Designing a minibinder for TsaE

How does a small protein grip a surface that is both oily and charged? This site on TsaE, a tRNA threonylcarbamoyladenosine biosynthesis protein from Helicobacter fennelliae, sets leucines, methionines and aromatic rings beside glutamates. Nonpolar groups favor burial, while carboxylates need water or polar partners. All structures and binding effects described here are computed, and none is measured.

The target sequence is: MKQADITTNTPHTKQIFADIAHLHEVFEAIKPKQNSIFLLNGEVGSGKTTFVKGFACFININEEVTSPTFSIAHHYGCIHHYDLYNHTLAEVLELGLLEWLSQGGIHFVEWGGEDLWNMLKYFHMKSTYIEIIPADNGRIYKILE

The starting binder, 94 residues long, is: DDEDEEKIKEAKILLKKVASDFKEIKELYEKLDEEGKRKFRKPVRIMSEKINKYIKEDRKKDVKKYLDKIKILYKYVKLLLKVVRRRLRRERRQ

This is the structural model for those sequences.
């Protein structure tokens, strides 16, 4: 893949390298607002839950952020945190994920892959797709809208 | 051209399947409890709007793009029907 295909020069894509101490730069770049939906993707251990923990700290949420893999969703103030690892698209629809993502707050969906991203677009729900890639001394965040 | 006519035929067949499946979705949706209706209100409304739009636009000259849109519509109508059926079965077992 050519570097030009994944550059900060496109209006709908950004790529940011950050270690844990500089996560705030990523949060500022994604410009979270009321009703924002962020789909977090990457291999197991890539830092998806850590990203949500970092964001909670960034906006002064004191509640403990834990992975919702087995409970599907956790809520911390205005943050709604989901993990779809164990679910098909049909199952998340049945659970009412679209209704949940339509509610206020800031939504983080771990393992919300391209199928969910495409479905959200189809149903007029703007979302941001974030791929987290481990790298030496930090992580690469590929951000697509 | 002959290829475009075949695509138009395919699109019309798919739209009939979509309309039939969506009629069932609406019937099942009305049988859901209030929680179920909240969960599916938005996708059902948007699906209705898209179906009505594409029925009105079945004469577009960009036949390939039109057929591709209807295939996507059919994909999500089938998915929604499956999910609403499962939800209603679960509600009736409670």
């Amino acid at each position: 893949m050519k570097q030009a295909d994944i550059t900060t020069n496109t209006p709908h894509t950004k790529q940011i390298f950050a270690d844990i101490a500089h996560l705030h730069e990523v949060f500022e770049a994604i410009k979270p607002k009321q009703n924002s939906i962020f789909l977090l993707n990457g291999e197991v251990g890539s830092g998806k839950t850590t990203f949500v923990k970092g964001f909670a700290c960034f906006i002064n949420i004191n509640e403990e952020v834990t992975s919702p893999t087995f409970s599907i969703a956790h809520h911390y103030g205005c943050i709604h945190h989901y993990d779809l690892y164990n679910h098909t698209l049909a199952e998340v629809l049945e659970l009412g994920l679209l209704e949940w993502l339509s509610q206020g707050g800031i939504h983080f969906v771990e393992w919300g892959g391209e199928d969910l991203w495409n479905m959200l677009k189809y149903f007029h729900m703007k979302s941001t797709y974030i791929e987290i890639i481990p790298a030496d001394n930090g992580r690469i965040y590929k951000i697509l809208e | 051209d002959d290829e475009d006519e075949e695509k138009i035929k395919e699109a019309k067949i798919l739209l009939k399947k979509v309309a039939s499946d969506f009629k069932e979705i609406k019937e099942l949706y009305e049988k859901l409890d209030e929680e179920g209706k909240r969960k599916f209100r938005k996708p059902v409304r948007i699906m209705s709007e898209k179906i009505n739009k594409y029925i009105k636009e079945d004469r577009k000259k960009d036949v390939k793009k039109y057929l591709d849109k209807i295939k996507i519509l059919y994909k999500y109508v089938k998915l929604l029907l499956k999910v609403v059926r499962r939800r209603l079965r679960r509600e009736r077992r409670q």

The binder meets the site with its second and third helices. Each round mutates the incumbent, the best binder so far.

What comes of changing arginine 38 to proline, lysine 82 to serine and arginine 86 to lysine? The variant is predicted to bind more tightly and becomes the incumbent. On helix 2, Pro38 rests against target Glu99, where arginine made a salt bridge. On helix 3, Ser82 gives up a faint contact with target Ala90, Lys86 preserves the bridge to target Glu94, and binder Arg87 now touches that glutamate too. No single mutation can be credited.

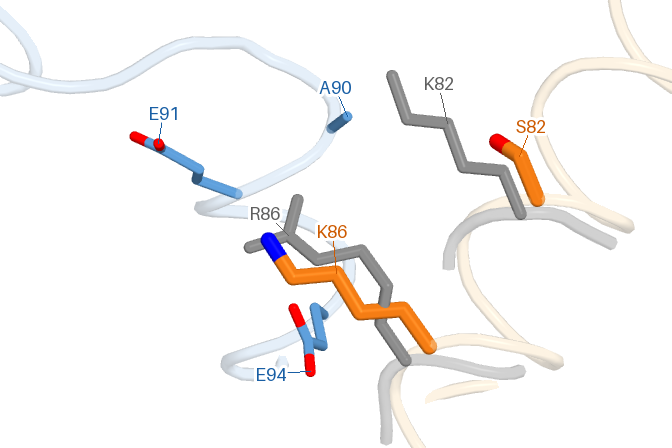
Arginine 86 to lysine and lysine 82 to serine, with old side chains gray, new ones orange, and target Ala90, Glu91 and Glu94 blue. In every panel, a dashed line is a polar contact in that particular model; a bond that most other predictions lack is treated as absent in the text.

How about proline 38 to arginine, arginine 41 to lysine and arginine 90 to lysine? Predicted affinity is lower, so the incumbent stays. Arg38 regains its salt bridge to target Glu99, but binder Lys39 loses its own, suggesting that one partner simply replaces another. Lys90 still pairs with target Glu94, and position 41 remains without a stable contact.

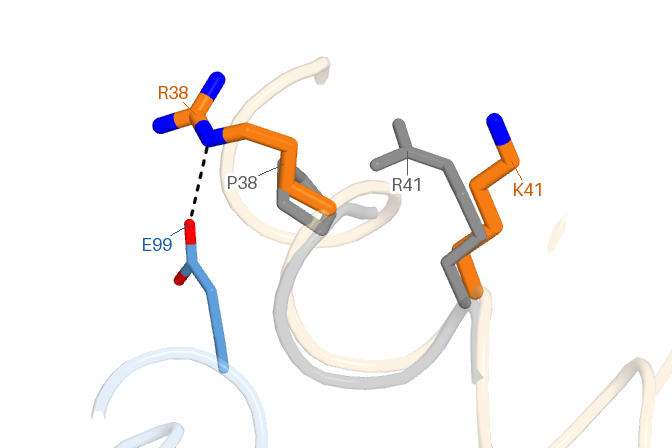
Proline 38 to arginine and arginine 41 to lysine, with target Glu99.

What follows from lysine 39 to glutamine, proline 43 to isoleucine, leucine 79 to phenylalanine and arginine 87 to leucine? This design is predicted to bind far more weakly, and it cannot be placed reliably on the target. In the incumbent, Pro43 fits against target Leu98 and Phe123, and Leu79 against target Leu93. Larger replacements may crowd these spots, while glutamine lacks the charge that Lys39 offers target Glu99.

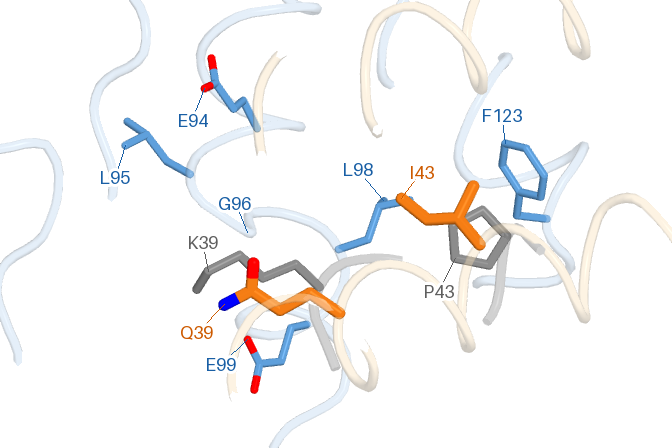
Lysine 39 to glutamine and proline 43 to isoleucine, overlaid on the incumbent's pose near target Leu98, Glu99 and Phe123.

And phenylalanine 40 to tyrosine, proline 43 to lysine and leucine 79 to alanine? Predicted affinity is much lower, with no dependable model of the complex. Lysine would bring a charge to the nonpolar target residues Leu98 and Phe123, and alanine would cover less of target Leu93. Either could be costly.

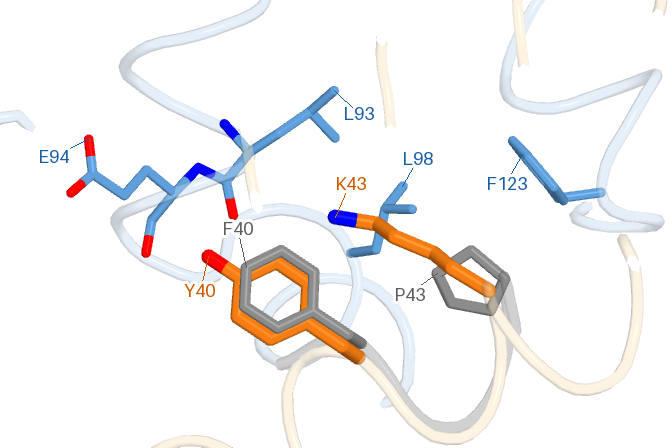
Proline 43 to lysine and phenylalanine 40 to tyrosine, overlaid on the incumbent's pose near target Leu93, Glu94, Leu98 and Phe123.

What if phenylalanine 40 to tyrosine comes with proline 38 to arginine and leucine 73 to alanine? Predicted affinity is about the same, and the incumbent is kept. Where Phe40 only grazed the target, Tyr40 hydrogen bonds to the backbone of its Glu94. Arg38 bridges to target Glu99, and Ala73, like leucine, just brushes target Tyr122. The added polar contacts bring no net gain, perhaps because they replace good interactions with water.

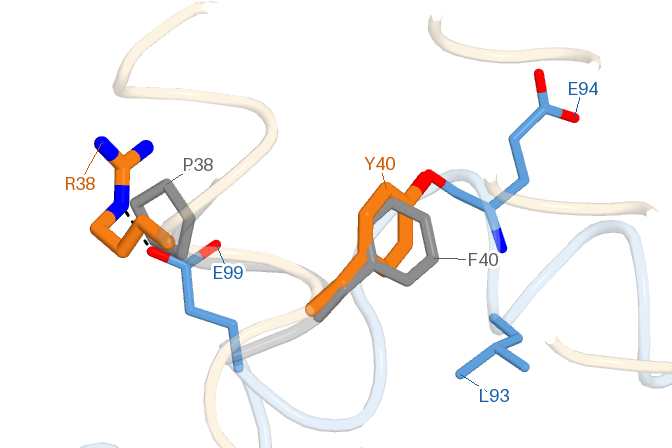
Phenylalanine 40 to tyrosine and proline 38 to arginine, with target Leu93, Glu94 and Glu99.

How does helix 2 respond to phenylalanine 40 to arginine, isoleucine 46 to lysine and lysine 50 to arginine? The binder is predicted to bind much more weakly, and its placement becomes uncertain. Ile46 had lain against target Phe123 and His124, so trading its branched hydrocarbon for a charged chain is one plausible cause.

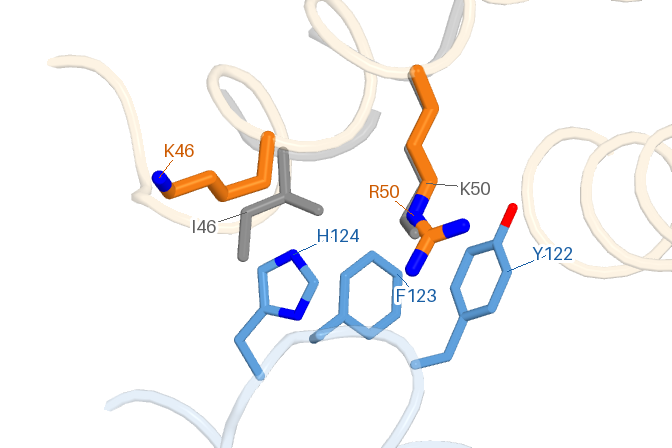
Isoleucine 46 to lysine and lysine 50 to arginine, overlaid on the incumbent's pose near target Tyr122, Phe123 and His124.

What about lysine 39 to histidine, lysine 50 to valine and leucine 79 to tyrosine? Far lower affinity is predicted, without a trustworthy bound arrangement. Mostly neutral histidine is unlikely to sustain the salt bridge to target Glu99. Valine may fall short of target Tyr122, and tyrosine would put a bulky, polar-tipped ring beside target Leu93.

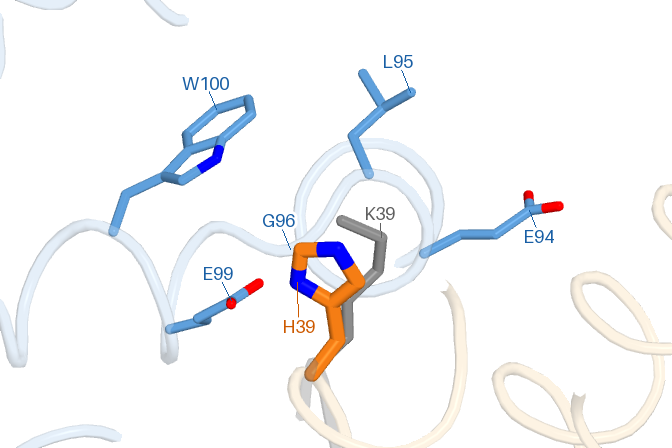
Lysine 39 to histidine, overlaid on the incumbent's pose near target Leu95, Gly96 and Glu99.

Where do lysine 39 to leucine, leucine 73 to valine and valine 83 to isoleucine lead? They give much lower predicted affinity. Leu39 touches target Glu99 but loses lysine's salt bridge to it and the hydrogen bond to the backbone of target Leu95, a likely penalty. Ile83 also loses valine's contact with target Ala90, while position 73 stays marginal.

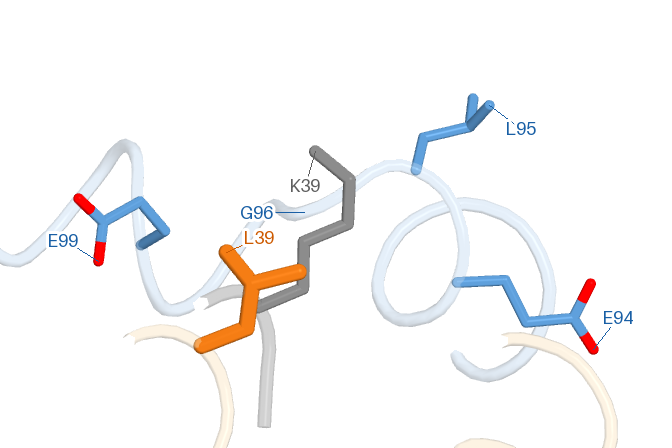
Lysine 39 to leucine, with target Leu95, Gly96 and Glu99.

On helix 3, what is the effect of isoleucine 72 to leucine, leucine 73 to glycine and lysine 86 to arginine? The variant is predicted to bind more weakly. Leu72 still meets target Tyr122, and Arg86 keeps the bridge to target Glu94, though not the packing. Hydrogen bonds appear elsewhere, but binder Lys39 loses its bridge to target Glu99. Flexible glycine may also loosen the helix.

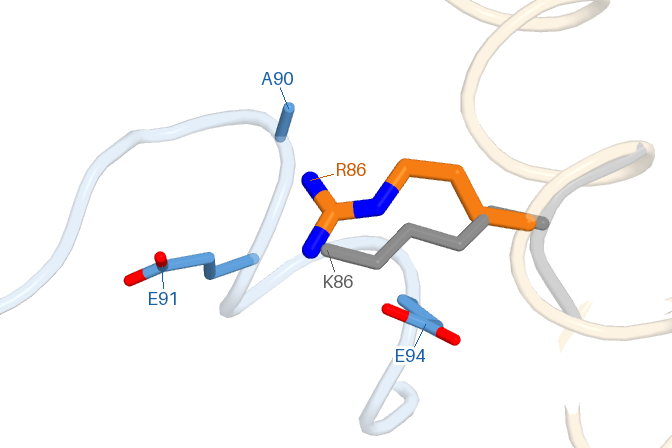
Lysine 86 to arginine, with target Ala90, Glu91 and Glu94.

What happens with methionine 47 to arginine, valine 83 to leucine, arginine 87 to leucine and arginine 90 to methionine? Predicted affinity is far lower, and no convincing complex emerges. Target Glu94 would lose its salt bridge with Arg90 and its contact with Arg87, while target Phe123 would face a charge in place of methionine. Both mismatches may contribute.

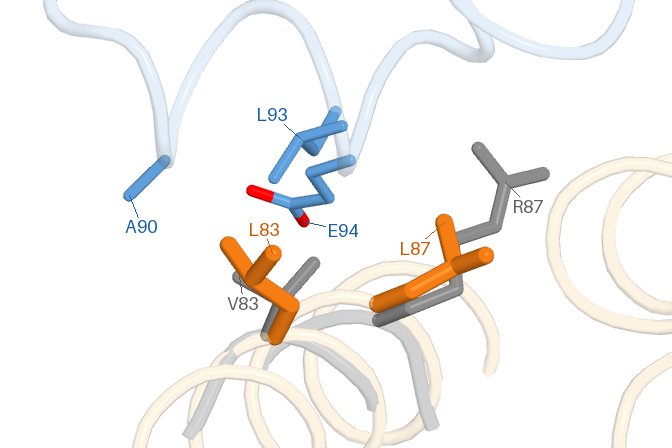
Valine 83 to leucine and arginine 87 to leucine, overlaid on the incumbent's pose near target Ala90, Leu93 and Glu94.

How do lysine 39 to serine, lysine 50 to tryptophan, leucine 79 to isoleucine and arginine 87 to proline fare? The design is predicted to bind far more weakly, with its position unresolved. Serine lacks the length and charge with which Lys39 engages target Leu95 and Glu99, and proline could distort helix 3 near target Glu94.

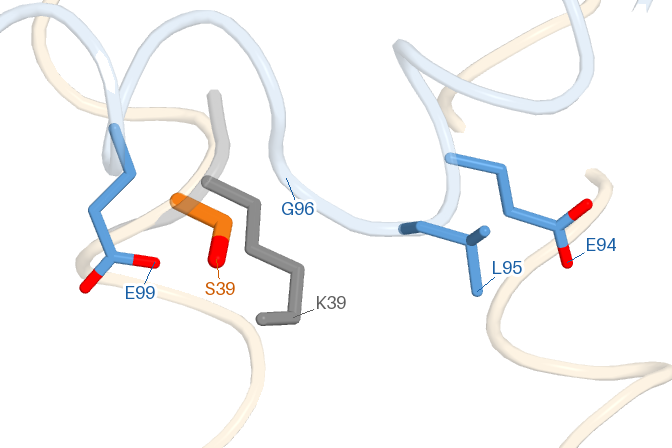
Lysine 39 to serine, overlaid on the incumbent's pose near target Leu95, Gly96 and Glu99.

What of proline 43 to asparagine, lysine 50 to asparagine, leucine 79 to isoleucine and lysine 86 to arginine? Predicted affinity is much lower, leaving the first round's design as incumbent. The new contacts cannot be modelled reliably, but short, polar asparagines seem poor substitutes for proline's ring against target Leu98 and Phe123, and for lysine's long stem against target Tyr122.

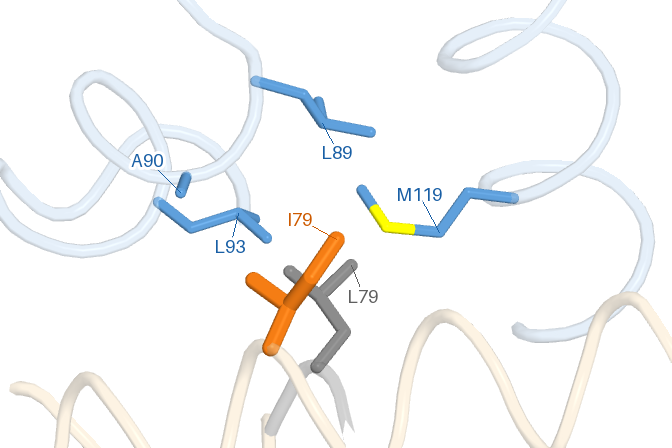
Leucine 79 to isoleucine, with target Leu89, Ala90, Leu93 and Met119.

What results from proline 38 to arginine, lysine 39 to arginine, methionine 47 to phenylalanine and lysine 53 to isoleucine? This variant is predicted to bind more tightly, and all four mutations pass into the new incumbent. Arg39 stays against target Leu95 and Gly96, while its hydrogen bond moves to the backbone of target Glu94. Binder Arg41 takes over the salt bridge to target Glu99, which Arg38 only skims. Phe47 inherits methionine's contact with target Phe123, possibly gaining from the meeting of two rings, and Ile53 has no lasting contact. Their separate contributions are unknown.

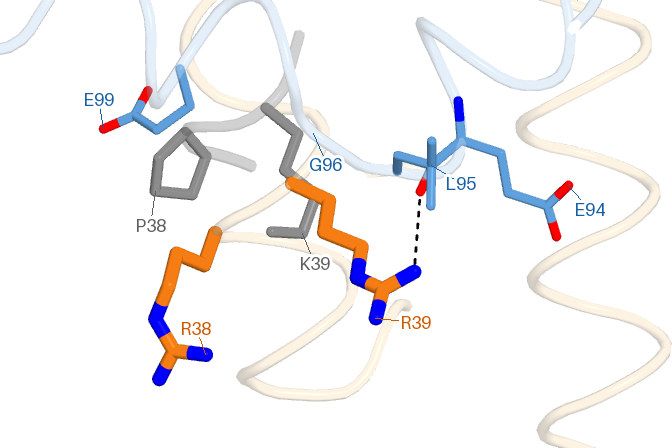
Lysine 39 to arginine and proline 38 to arginine, with target Glu94, Leu95, Gly96 and Glu99.

How does this incumbent respond to leucine 73 to tryptophan, leucine 79 to methionine and arginine 90 to tyrosine? Predicted affinity is far lower. In the incumbent, Leu73 lies against target Tyr122 and Phe123 and makes a backbone hydrogen bond, whereas tryptophan keeps only the packing with Tyr122. Tyr90 forfeits the salt bridge to target Glu94. These losses are plausible causes, since Met79 retains leucine's contacts with target Leu89, Ala90 and Leu93.

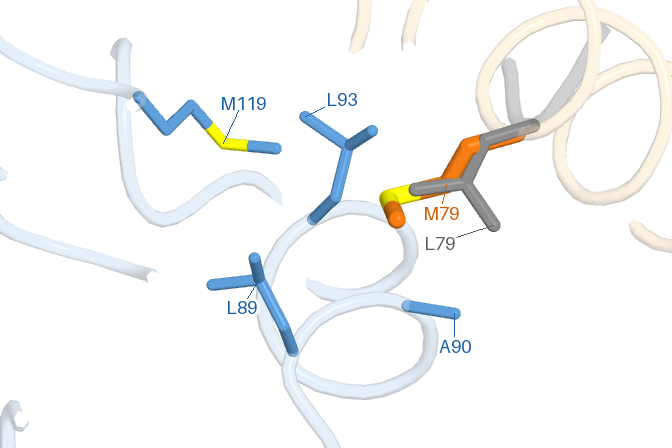
Leucine 79 to methionine, with target Leu89, Ala90, Leu93 and Met119.

What do lysine 42 to isoleucine, isoleucine 46 to threonine and leucine 79 to aspartate do? The resulting binder is predicted to bind much more weakly. Asp79 loses target Leu89 and Leu93, keeping only Ala90, and a carboxylate probably pays heavily in such oily surroundings. Ile42 gains target Phe123 but loses Ser102, Met125 and a backbone hydrogen bond with Glu99. Thr46 still meets target Phe123.

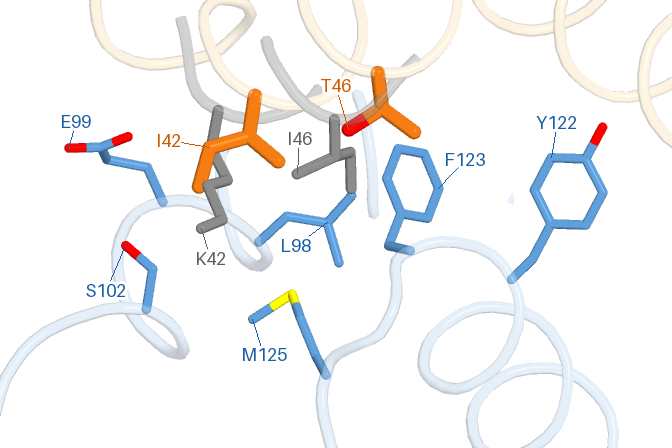
Lysine 42 to isoleucine and isoleucine 46 to threonine, with target Leu98, Glu99, Ser102, Phe123 and Met125.

And arginine 41 to tyrosine, lysine 50 to isoleucine and tyrosine 76 to glutamate? Predicted affinity is far lower, and the binder finds no well-defined position. The mutations remove the charge paired with target Glu99, the lysine that hydrogen bonds to target Tyr122 and His124, and the ring covering target Met119, Tyr122 and Phe123. Any of these could matter.

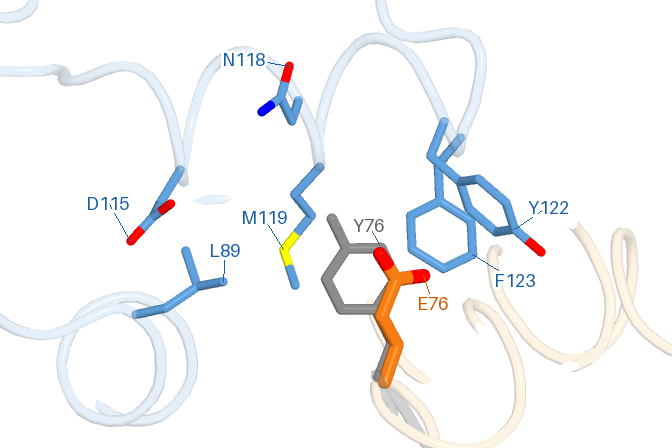
Tyrosine 76 to glutamate, overlaid on the incumbent's pose near target Met119, Tyr122 and Phe123.

Which design is best overall? The thirteenth round's design is predicted to bind far more tightly than the start, with a confidently modelled interface. It carries lysine 39 to arginine, methionine 47 to phenylalanine, lysine 53 to isoleucine, lysine 82 to serine and arginine 86 to lysine, with position 38 back at arginine.

Its sequence is: DDEDEEKIKEAKILLKKVASDFKEIKELYEKLDEEGKRRFRKPVRIFSEKINIYIKEDRKKDVKKYLDKIKILYKYVKLLLSVVRKRLRRERRQ

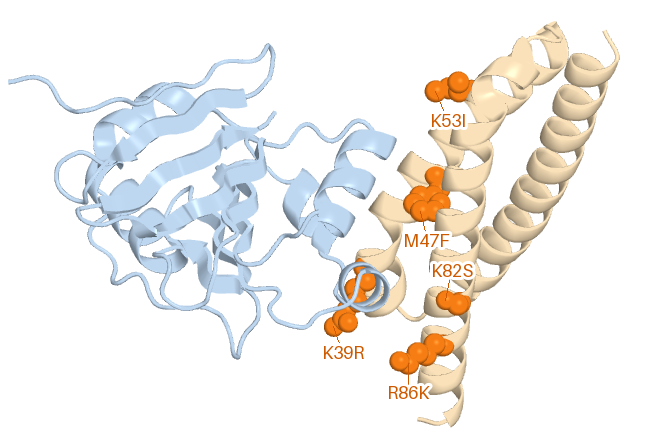
The final complex, with the target pale blue, the binder pale orange and side chains that differ from the start as orange spheres.

So what does this target want from a binder? The predictions favor a closely fitted nonpolar center. The binder's compact Pro43 sits on target Leu98, its branched Ile46 and aromatic Phe47 meet target Phe123, and its Ile72, Leu73 and Tyr76 gather around target Tyr122. Aliphatic Leu79 and Val83 cover the target's stretch from Leu89 to Glu94.

Around that center, the predictions favor long, positive side chains: binder Arg41 for target Glu99, Arg90 for target Glu94, arginine or lysine at 39 to reach the target's backbone, and lysines at 42 and 50 for both packing and hydrogen bonding. They disfavor designs that put polar or charged groups at 43, 46, 47 or 79, put an acid at 76, neutralize 39 or 90, enlarge Pro43 or Val83, or replace Lys50 or Leu79 even conservatively. Because the mutations always come in groups, each of these preferences remains an inference.